Designing a nanobody against an archaeal DUF371 protein

The binder covers a patch of strands and neighbouring loops on an archaeal DUF371 domain-containing protein, where hydrophobic side chains lie among polar and positively charged ones. All structures are computed, and every effect on binding is a model's judgement of the interface rather than a measurement.

Target: MKNNSLYEVIFAHGHKNILASHKTTIEFTKDLELSKKGDCIVAVASSKSLIELNDEFKKRLKKNNSKLAIIIEIEGLTEKIIANGTPKLLLSNTREIVIRKSDYIDDRTLAIKADKAACDLSANLRKKLKDPKKIVKITLWIN

Starting nanobody: QVQLQESGGGLVQPGGSLRLSCAASGTISNIEMLGWYRQAPGKERELVASITRAGNTYYAESVEGRFTISRDNVKNTLYLQMNSLKPEDTAMYYCRDFQRDSWGQGTQVTVSS

A model of the two together, with the target as the first chain:
């Protein structure tokens, strides 16, 4: 039987200092300002942090080898990242969400073994992320 | 599908005030972000203000300090209080539900002496 998908929606903004050049991570932050070039940060002013994710979503993400799709949308452009959850996730950070290519986990980690990092986002999408007036929609899907 | 209906637009003199309302046909309490856009003749539609479920707000620089966005989850209504209006604020104003990707039909605001 096909499992009903669970999802979360997060909204955020672009920022003029977004580079999105980091080779192993993608990050979303609740911070409004990006005073130093954070090369993993791809969206600011996030509407949610990890601690605010729905409890049912967190439970499903913490199952062994759970598969997570992260969809980033801005002005009609989309990027899809595939990653894994794990029972070791903490999902407790109050400000930041980090997606990692590695299997490293701290309290900011949403997912591990991601197929893309910030530098893997398309050039057109990264360009649009530099405009703070643009809304970034982030959808998290678990099958 | 949630329907959105704007009201409260009209003709006002520079320095005046208007309050726009956007009535939703359904519940908005679980909607992560709602907002107001505007489109002046010959220009692209631009984000004016947004408000998250938690109540955090964003304002375009051109309206910061003059406009206030708010939401009433009991009445399922989004508001935009517009003070100190300028001719540059003349536009069709639209509300948007970012989660459902729904737009209202718009209400005209004209600031003219």
């Amino acid at each position: 039987m096909k499992n009903n998908s669970l999802y979360e929606v997060i909204f955020a903004h672009g920022h003029k200092n977004i580079l999105a050049s980091h080779k192993t991570t993608i990050e979303f932050t609740k911070d409004l300002e990006l005073s130093k070039k954070g090369d993993c940060i791809v969206a600011v002013a996030s509407s949610k942090s990890l601690i605010e994710l729905n409890d049912e979503f967190k439970k499903r993400l913490k199952k062994n080898n759970s598969k997570l799709a992260i969809i980033i949308e801005i002005e009609g452009l989309t990027e899809k990242i595939i990653a894994n959850g794990t029972p070791k996730l903490l999902l407790s950070n109050t400000r930041e969400i980090v997606i990692r290519k590695s299997d490293y986990i701290d309290d900011r980690t949403l997912a591990i073994k991601a197929d893309k990092a910030a530098c893997d986002l398309s050039a057109n999408l990264r360009k649009k992320l530099k405009d703070p007036k643009k809304i970034v929609k982030i959808t998290l899907w678990i099958n | 599908q949630v329907q959105l209906q704007e009201s409260g637009g009209g003709l006002v003199q520079p320095g005046g005030s208007l309050r726009l309302s956007c009535a939703a046909s359904g519940t908005i309490s679980n909607i992560e972000m709602l907002g107001w856009y505007r489109q002046a003749p010959g220009k692209e539609r631009e984000l004016v203000a947004s408000i998250t479920r938690a109540g955090n707000t964003y304002y375009a620089e051109s309206v910061e300090g003059r406009f206030t966005i708010s939401r009433d989850n009991v009445k399922n209504t989004l508001y935009l209080q517009m003070n100190s209006l300028k001719p540059e604020d003349t536009a069709m104003y639209y509300c948007r539900d970012f989660q459902r990707d729904s737009w209202g039909q718009g209400t005209q605001v004209t600031v003219s002496s």

Numbering runs sequentially along each chain, not by an antibody scheme. Every change is to the binder, and each mutant is built on and compared with the best design so far, called the template.

Problem. Could you check whether F98Q, in CDR3, gives the target a stronger partner than the template?

Solution. No, it is predicted to be a far weaker one. The binder's F98 rests against the target's F11 and I135, whereas the mutant has no reliable placement on the target. A polar amide is probably a poor substitute for an aromatic ring on this hydrophobic pair.

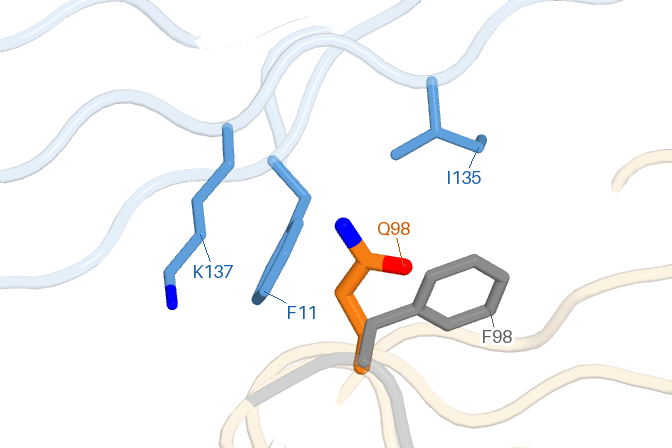
F98Q laid onto the template's pose near target F11, I135 and K137, with the old side chain gray, the new one orange and target residues blue. In every panel, a dashed line is a polar contact in that particular model; the text follows the consensus of the predictions, so the two can differ.

Problem. Evaluate how Y58L, in CDR2, affects the binder.

Solution. It probably underperforms the template by a wide margin. Y58 lies against the target's H13, and with leucine the model cannot settle on a complex. Hydrophobicity alone seems not to replace the tyrosine ring.

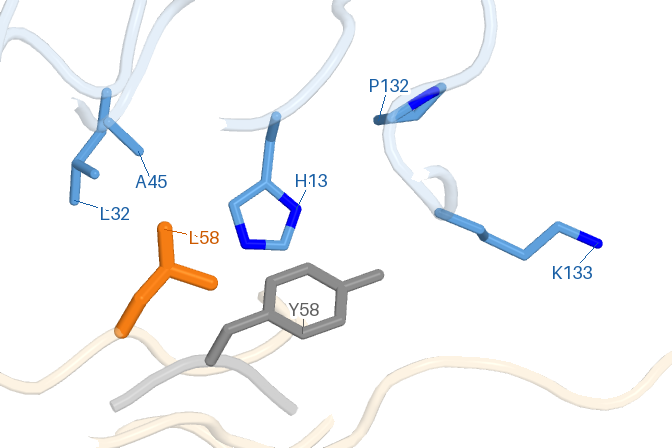
Y58L near target H13, A45 and P132.

Problem. Is Q99L, in CDR3, tolerated without loss of affinity?

Solution. No, predicted affinity falls sharply. Q99 contacts the target's F11, which might seem a good neighbour for leucine, yet the mutant's position is too uncertain to show what goes wrong.

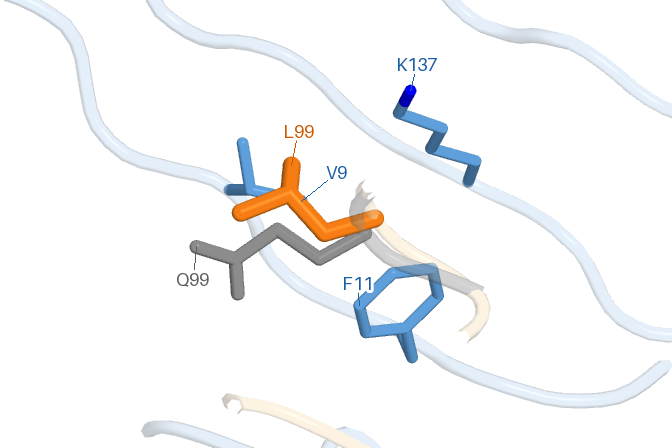
Q99L near target V9 and F11.

Problem. Does S50T, in CDR2, make a stronger partner?

Solution. Yes, a stronger one is predicted. S50 only grazes the target's H13, while threonine hydrogen-bonds to it, and the binder's framework L47 gains contact with target K133. The added methyl group may hold the hydroxyl in a useful orientation. S50T enters the template.

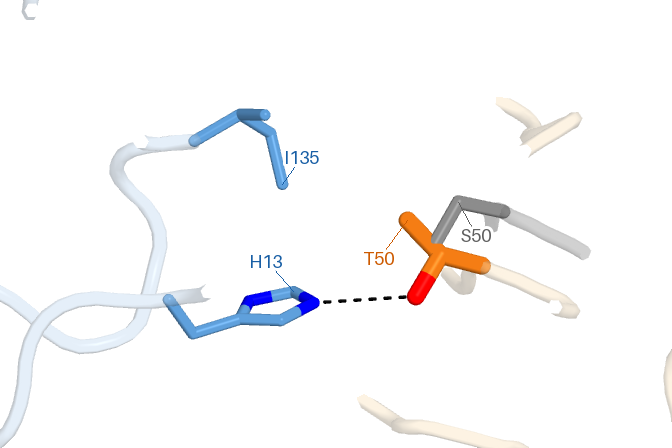
S50T near target H13 and I135.

Problem. Evaluate F98R against the new template.

Solution. It probably does far worse. The phenylalanine packing on target F11 and I135 gives way to an unresolved binding arrangement. As with glutamine, the likely trouble is a polar group on a hydrophobic surface.

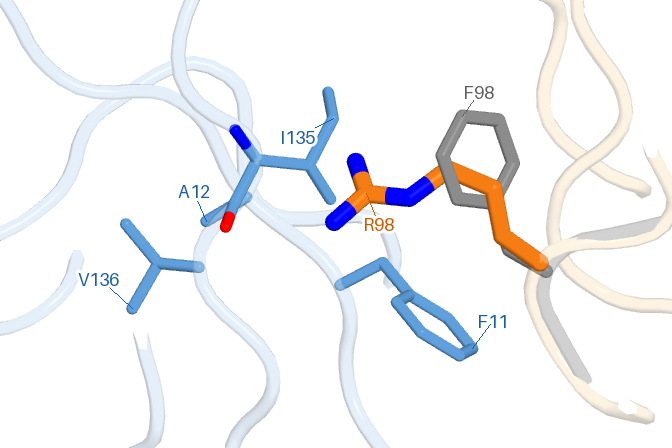
F98R laid onto the template's pose near target F11 and I135.

Problem. Is M33I, in CDR1, tolerated?

Solution. No, a large loss of affinity is predicted. M33 nestles against target F11 and I135, but the isoleucine mutant finds no dependable fit. Both residues are hydrophobic, so shape may matter: methionine is long and flexible, while isoleucine branches next to the backbone.

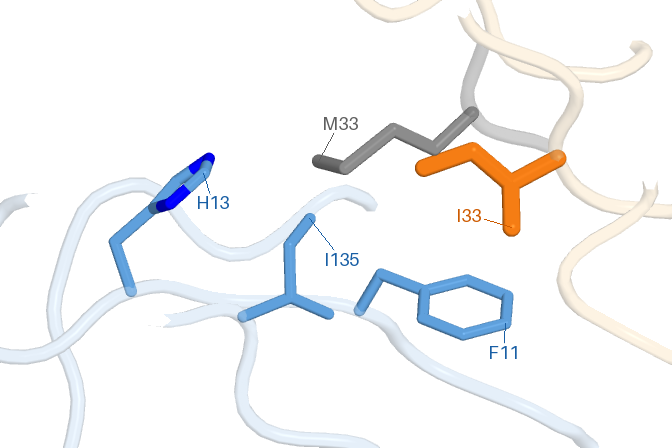
M33I near target F11, H13 and I135.

Problem. Would Y58P give the target a stronger partner?

Solution. No, a much weaker one is expected. The ring that meets target H13 is gone, and the model cannot place the binder with confidence. Proline offers little reach and may also distort the backbone.

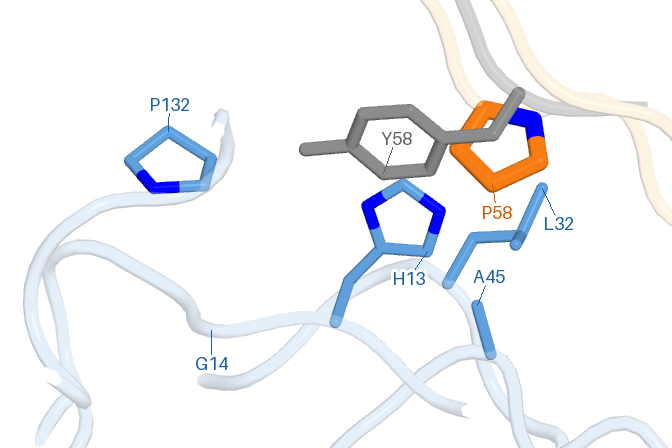
Y58P near target H13, A45 and P132.

Problem. Evaluate Q99L again, now on the template containing S50T.

Solution. It probably underperforms. This time the contacts can be read: leucine keeps glutamine's contact with target F11 and adds V9, but the binder's M33 loses I135. The new hydrophobic contact may come at the cost of packing nearby.

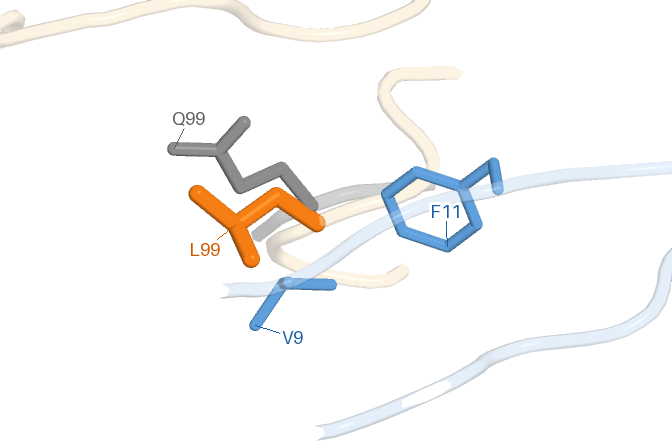
Q99L near target V9 and F11.

Problem. Does the binder tolerate Y58N?

Solution. No, computed affinity drops steeply. Tyrosine's packing on target H13 is replaced by an uncertain complex. Asparagine can form hydrogen bonds, but it presumably lacks the broad face this position needs.

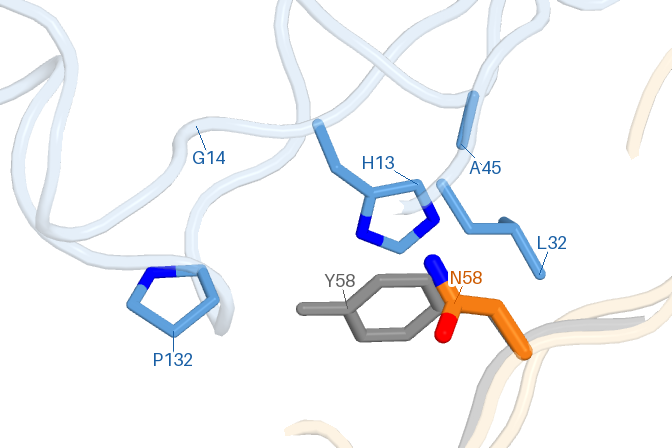
Y58N laid onto the template's pose near target H13, A45 and P132.

Problem. Could you check whether T57P, in CDR2, makes a stronger partner?

Solution. Yes, the prediction is a stronger partner. T57 merely brushes target L32, and proline makes no consistent contact, but the neighbouring Y58 now packs against target A45. The benefit therefore looks indirect, and the contacts leave its cause unclear. T57P joins S50T in the template.

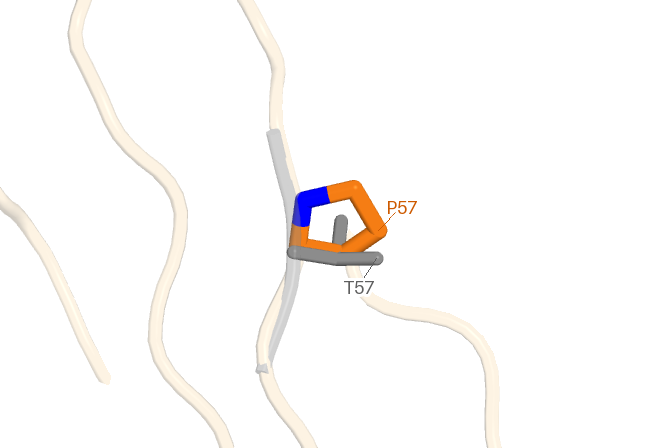
T57P, with no target residue close enough to be drawn.

Problem. Evaluate the effect of Y58W.

Solution. It probably outperforms the template by a wide margin. Tyrosine packs on target H13 and A45 and hydrogen-bonds to the backbone of P132. Tryptophan gives up that bond and A45, keeps H13, and lies against P132 and K133, while the binder's L47 picks up I135. The larger ring system seems to bridge the H13 strand and the P132 loop, which is apparently worth more than the hydrogen bond. Y58W is carried forward.

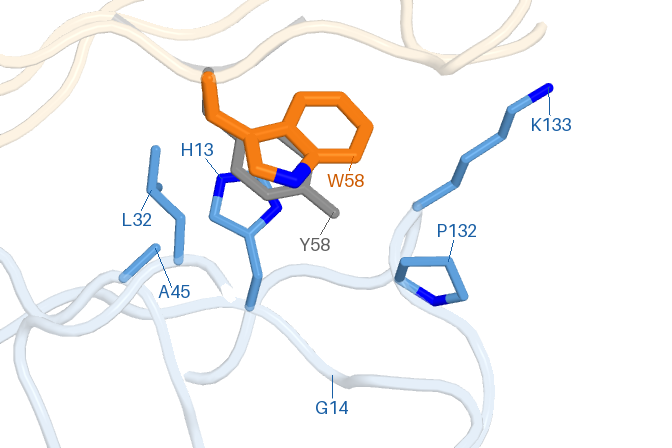
Y58W near target H13, A45, P132 and K133.

Problem. Can W58M be made without losing affinity?

Solution. No, the predicted loss is large. Methionine still reaches target H13 but loses P132 and K133. Together with leucine, proline and asparagine, it suggests that this position needs a large, flat aromatic side chain.

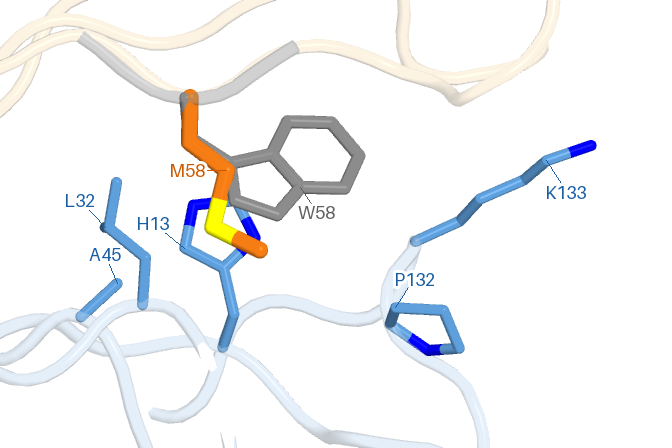
W58M near target H13, P132 and K133.

Problem. Does E32R, in CDR1, give the target a stronger partner?

Solution. No, it is modelled as far weaker. E32 forms a salt bridge with target K48, hydrogen-bonds to S47, and packs on F11 and K48. Arginine keeps F11 and reaches V9, hydrogen-bonding to its backbone, but puts a positive charge near K48. The binder's Q99 also loses F11. Trading attraction for repulsion probably outweighs the new contacts.

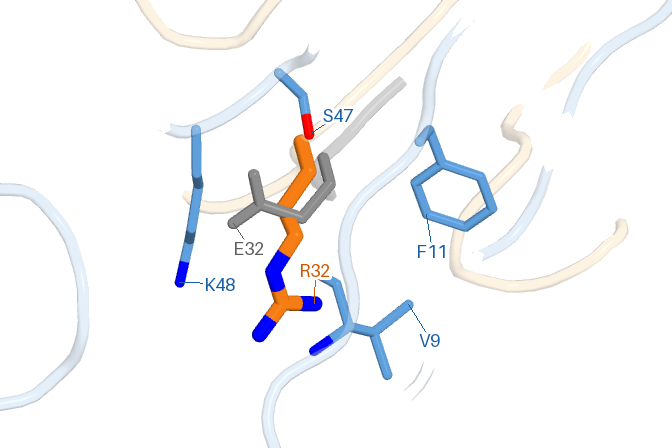
E32R near target V9, F11, S47 and K48.

Problem. Evaluate how M33V compares with the template.

Solution. It probably falls far short. Valine retains target F11 but misses I135, while the binder's E32 loses its salt bridge with K48 and Q99 loses F11. As with isoleucine, a shorter, branched side chain seems unable to fill methionine's place, and here neighbouring contacts suffer too.

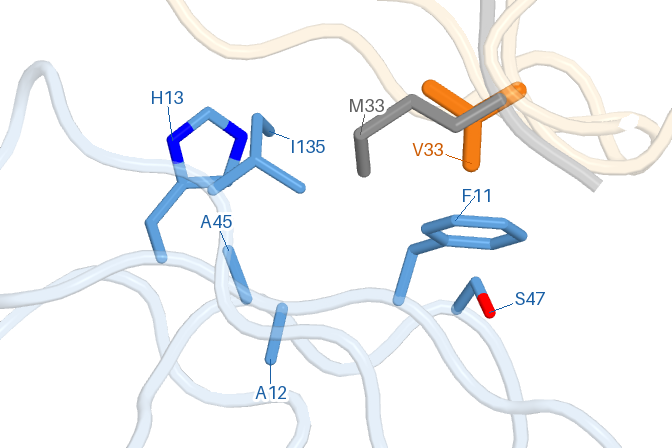
M33V near target F11 and I135.

Problem. Is P57G tolerated?

Solution. Yes, predicted affinity is about unchanged. Glycine, like proline, scarcely meets target L32. Since a flexible residue matches a rigid one, backbone stiffening is unlikely to explain the earlier gain over threonine. The template keeps P57.

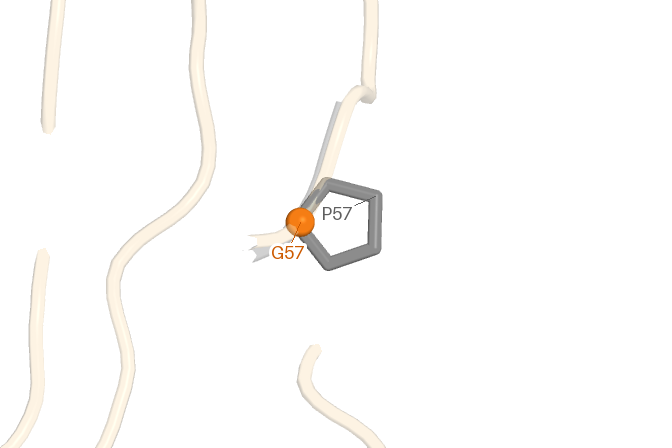
P57G, with no target residue close enough to be drawn.

Problem. Would T50R make a stronger partner?

Solution. No, a far weaker one is predicted. Arginine preserves threonine's hydrogen bond and packing with target H13 and adds a hydrogen bond to the backbone of A45. However, the binder's E32 loses its packing on F11 and K48, and L47 loses K133. The long, charged side chain may shift the binder out of its fit.

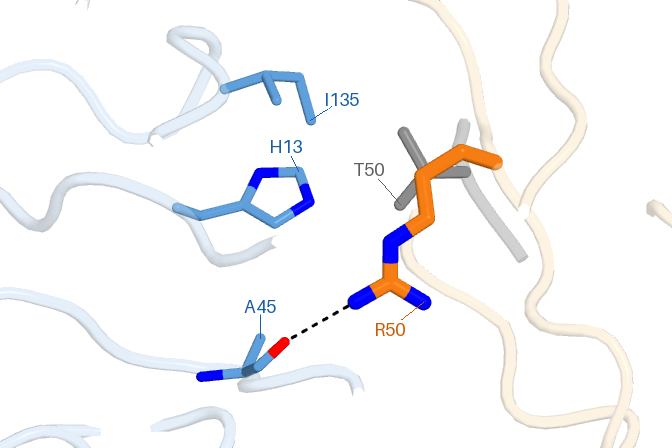
T50R near target H13, A45 and I135.

The best design overall is S50T/T57P/Y58W. It is predicted to bind far better than the starting nanobody, and its interface is modelled with confidence.

Final nanobody: QVQLQESGGGLVQPGGSLRLSCAASGTISNIEMLGWYRQAPGKERELVATITRAGNPWYAESVEGRFTISRDNVKNTLYLQMNSLKPEDTAMYYCRDFQRDSWGQGTQVTVSS

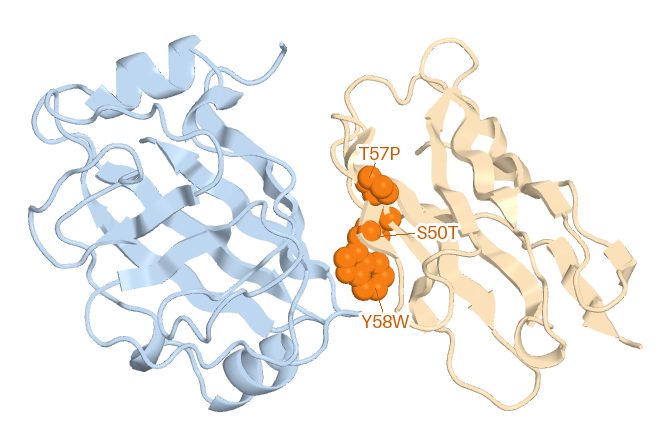
The final complex, with the target pale blue, the binder pale orange and the side chains that differ from the start as orange spheres.

For this target, the predictions favor covering the hydrophobic pair F11 and I135 with an aromatic ring at binder position 98 and a long, unbranched methionine at 33, with Q99 alongside F11. Target H13 is best served by a small hydrogen-bonding threonine at 50 and a tryptophan at 58 that also reaches P132 and K133. The target's K48 calls for an acidic residue at 32. Position 57 contributes little directly and accepts proline or glycine. The binder's E46 forms a salt bridge with K133, L47 contacts K133 and I135, and T52 contacts S47, though none of these binder positions is varied here.

The predictions disfavor polar or charged residues at 98, branched ones at 33, non-aromatic ones at 58, leucine at 99, and arginine at 32 or 50. They also caution against judging a change by its own new contacts, since several mutants gain one while loosening the interface elsewhere.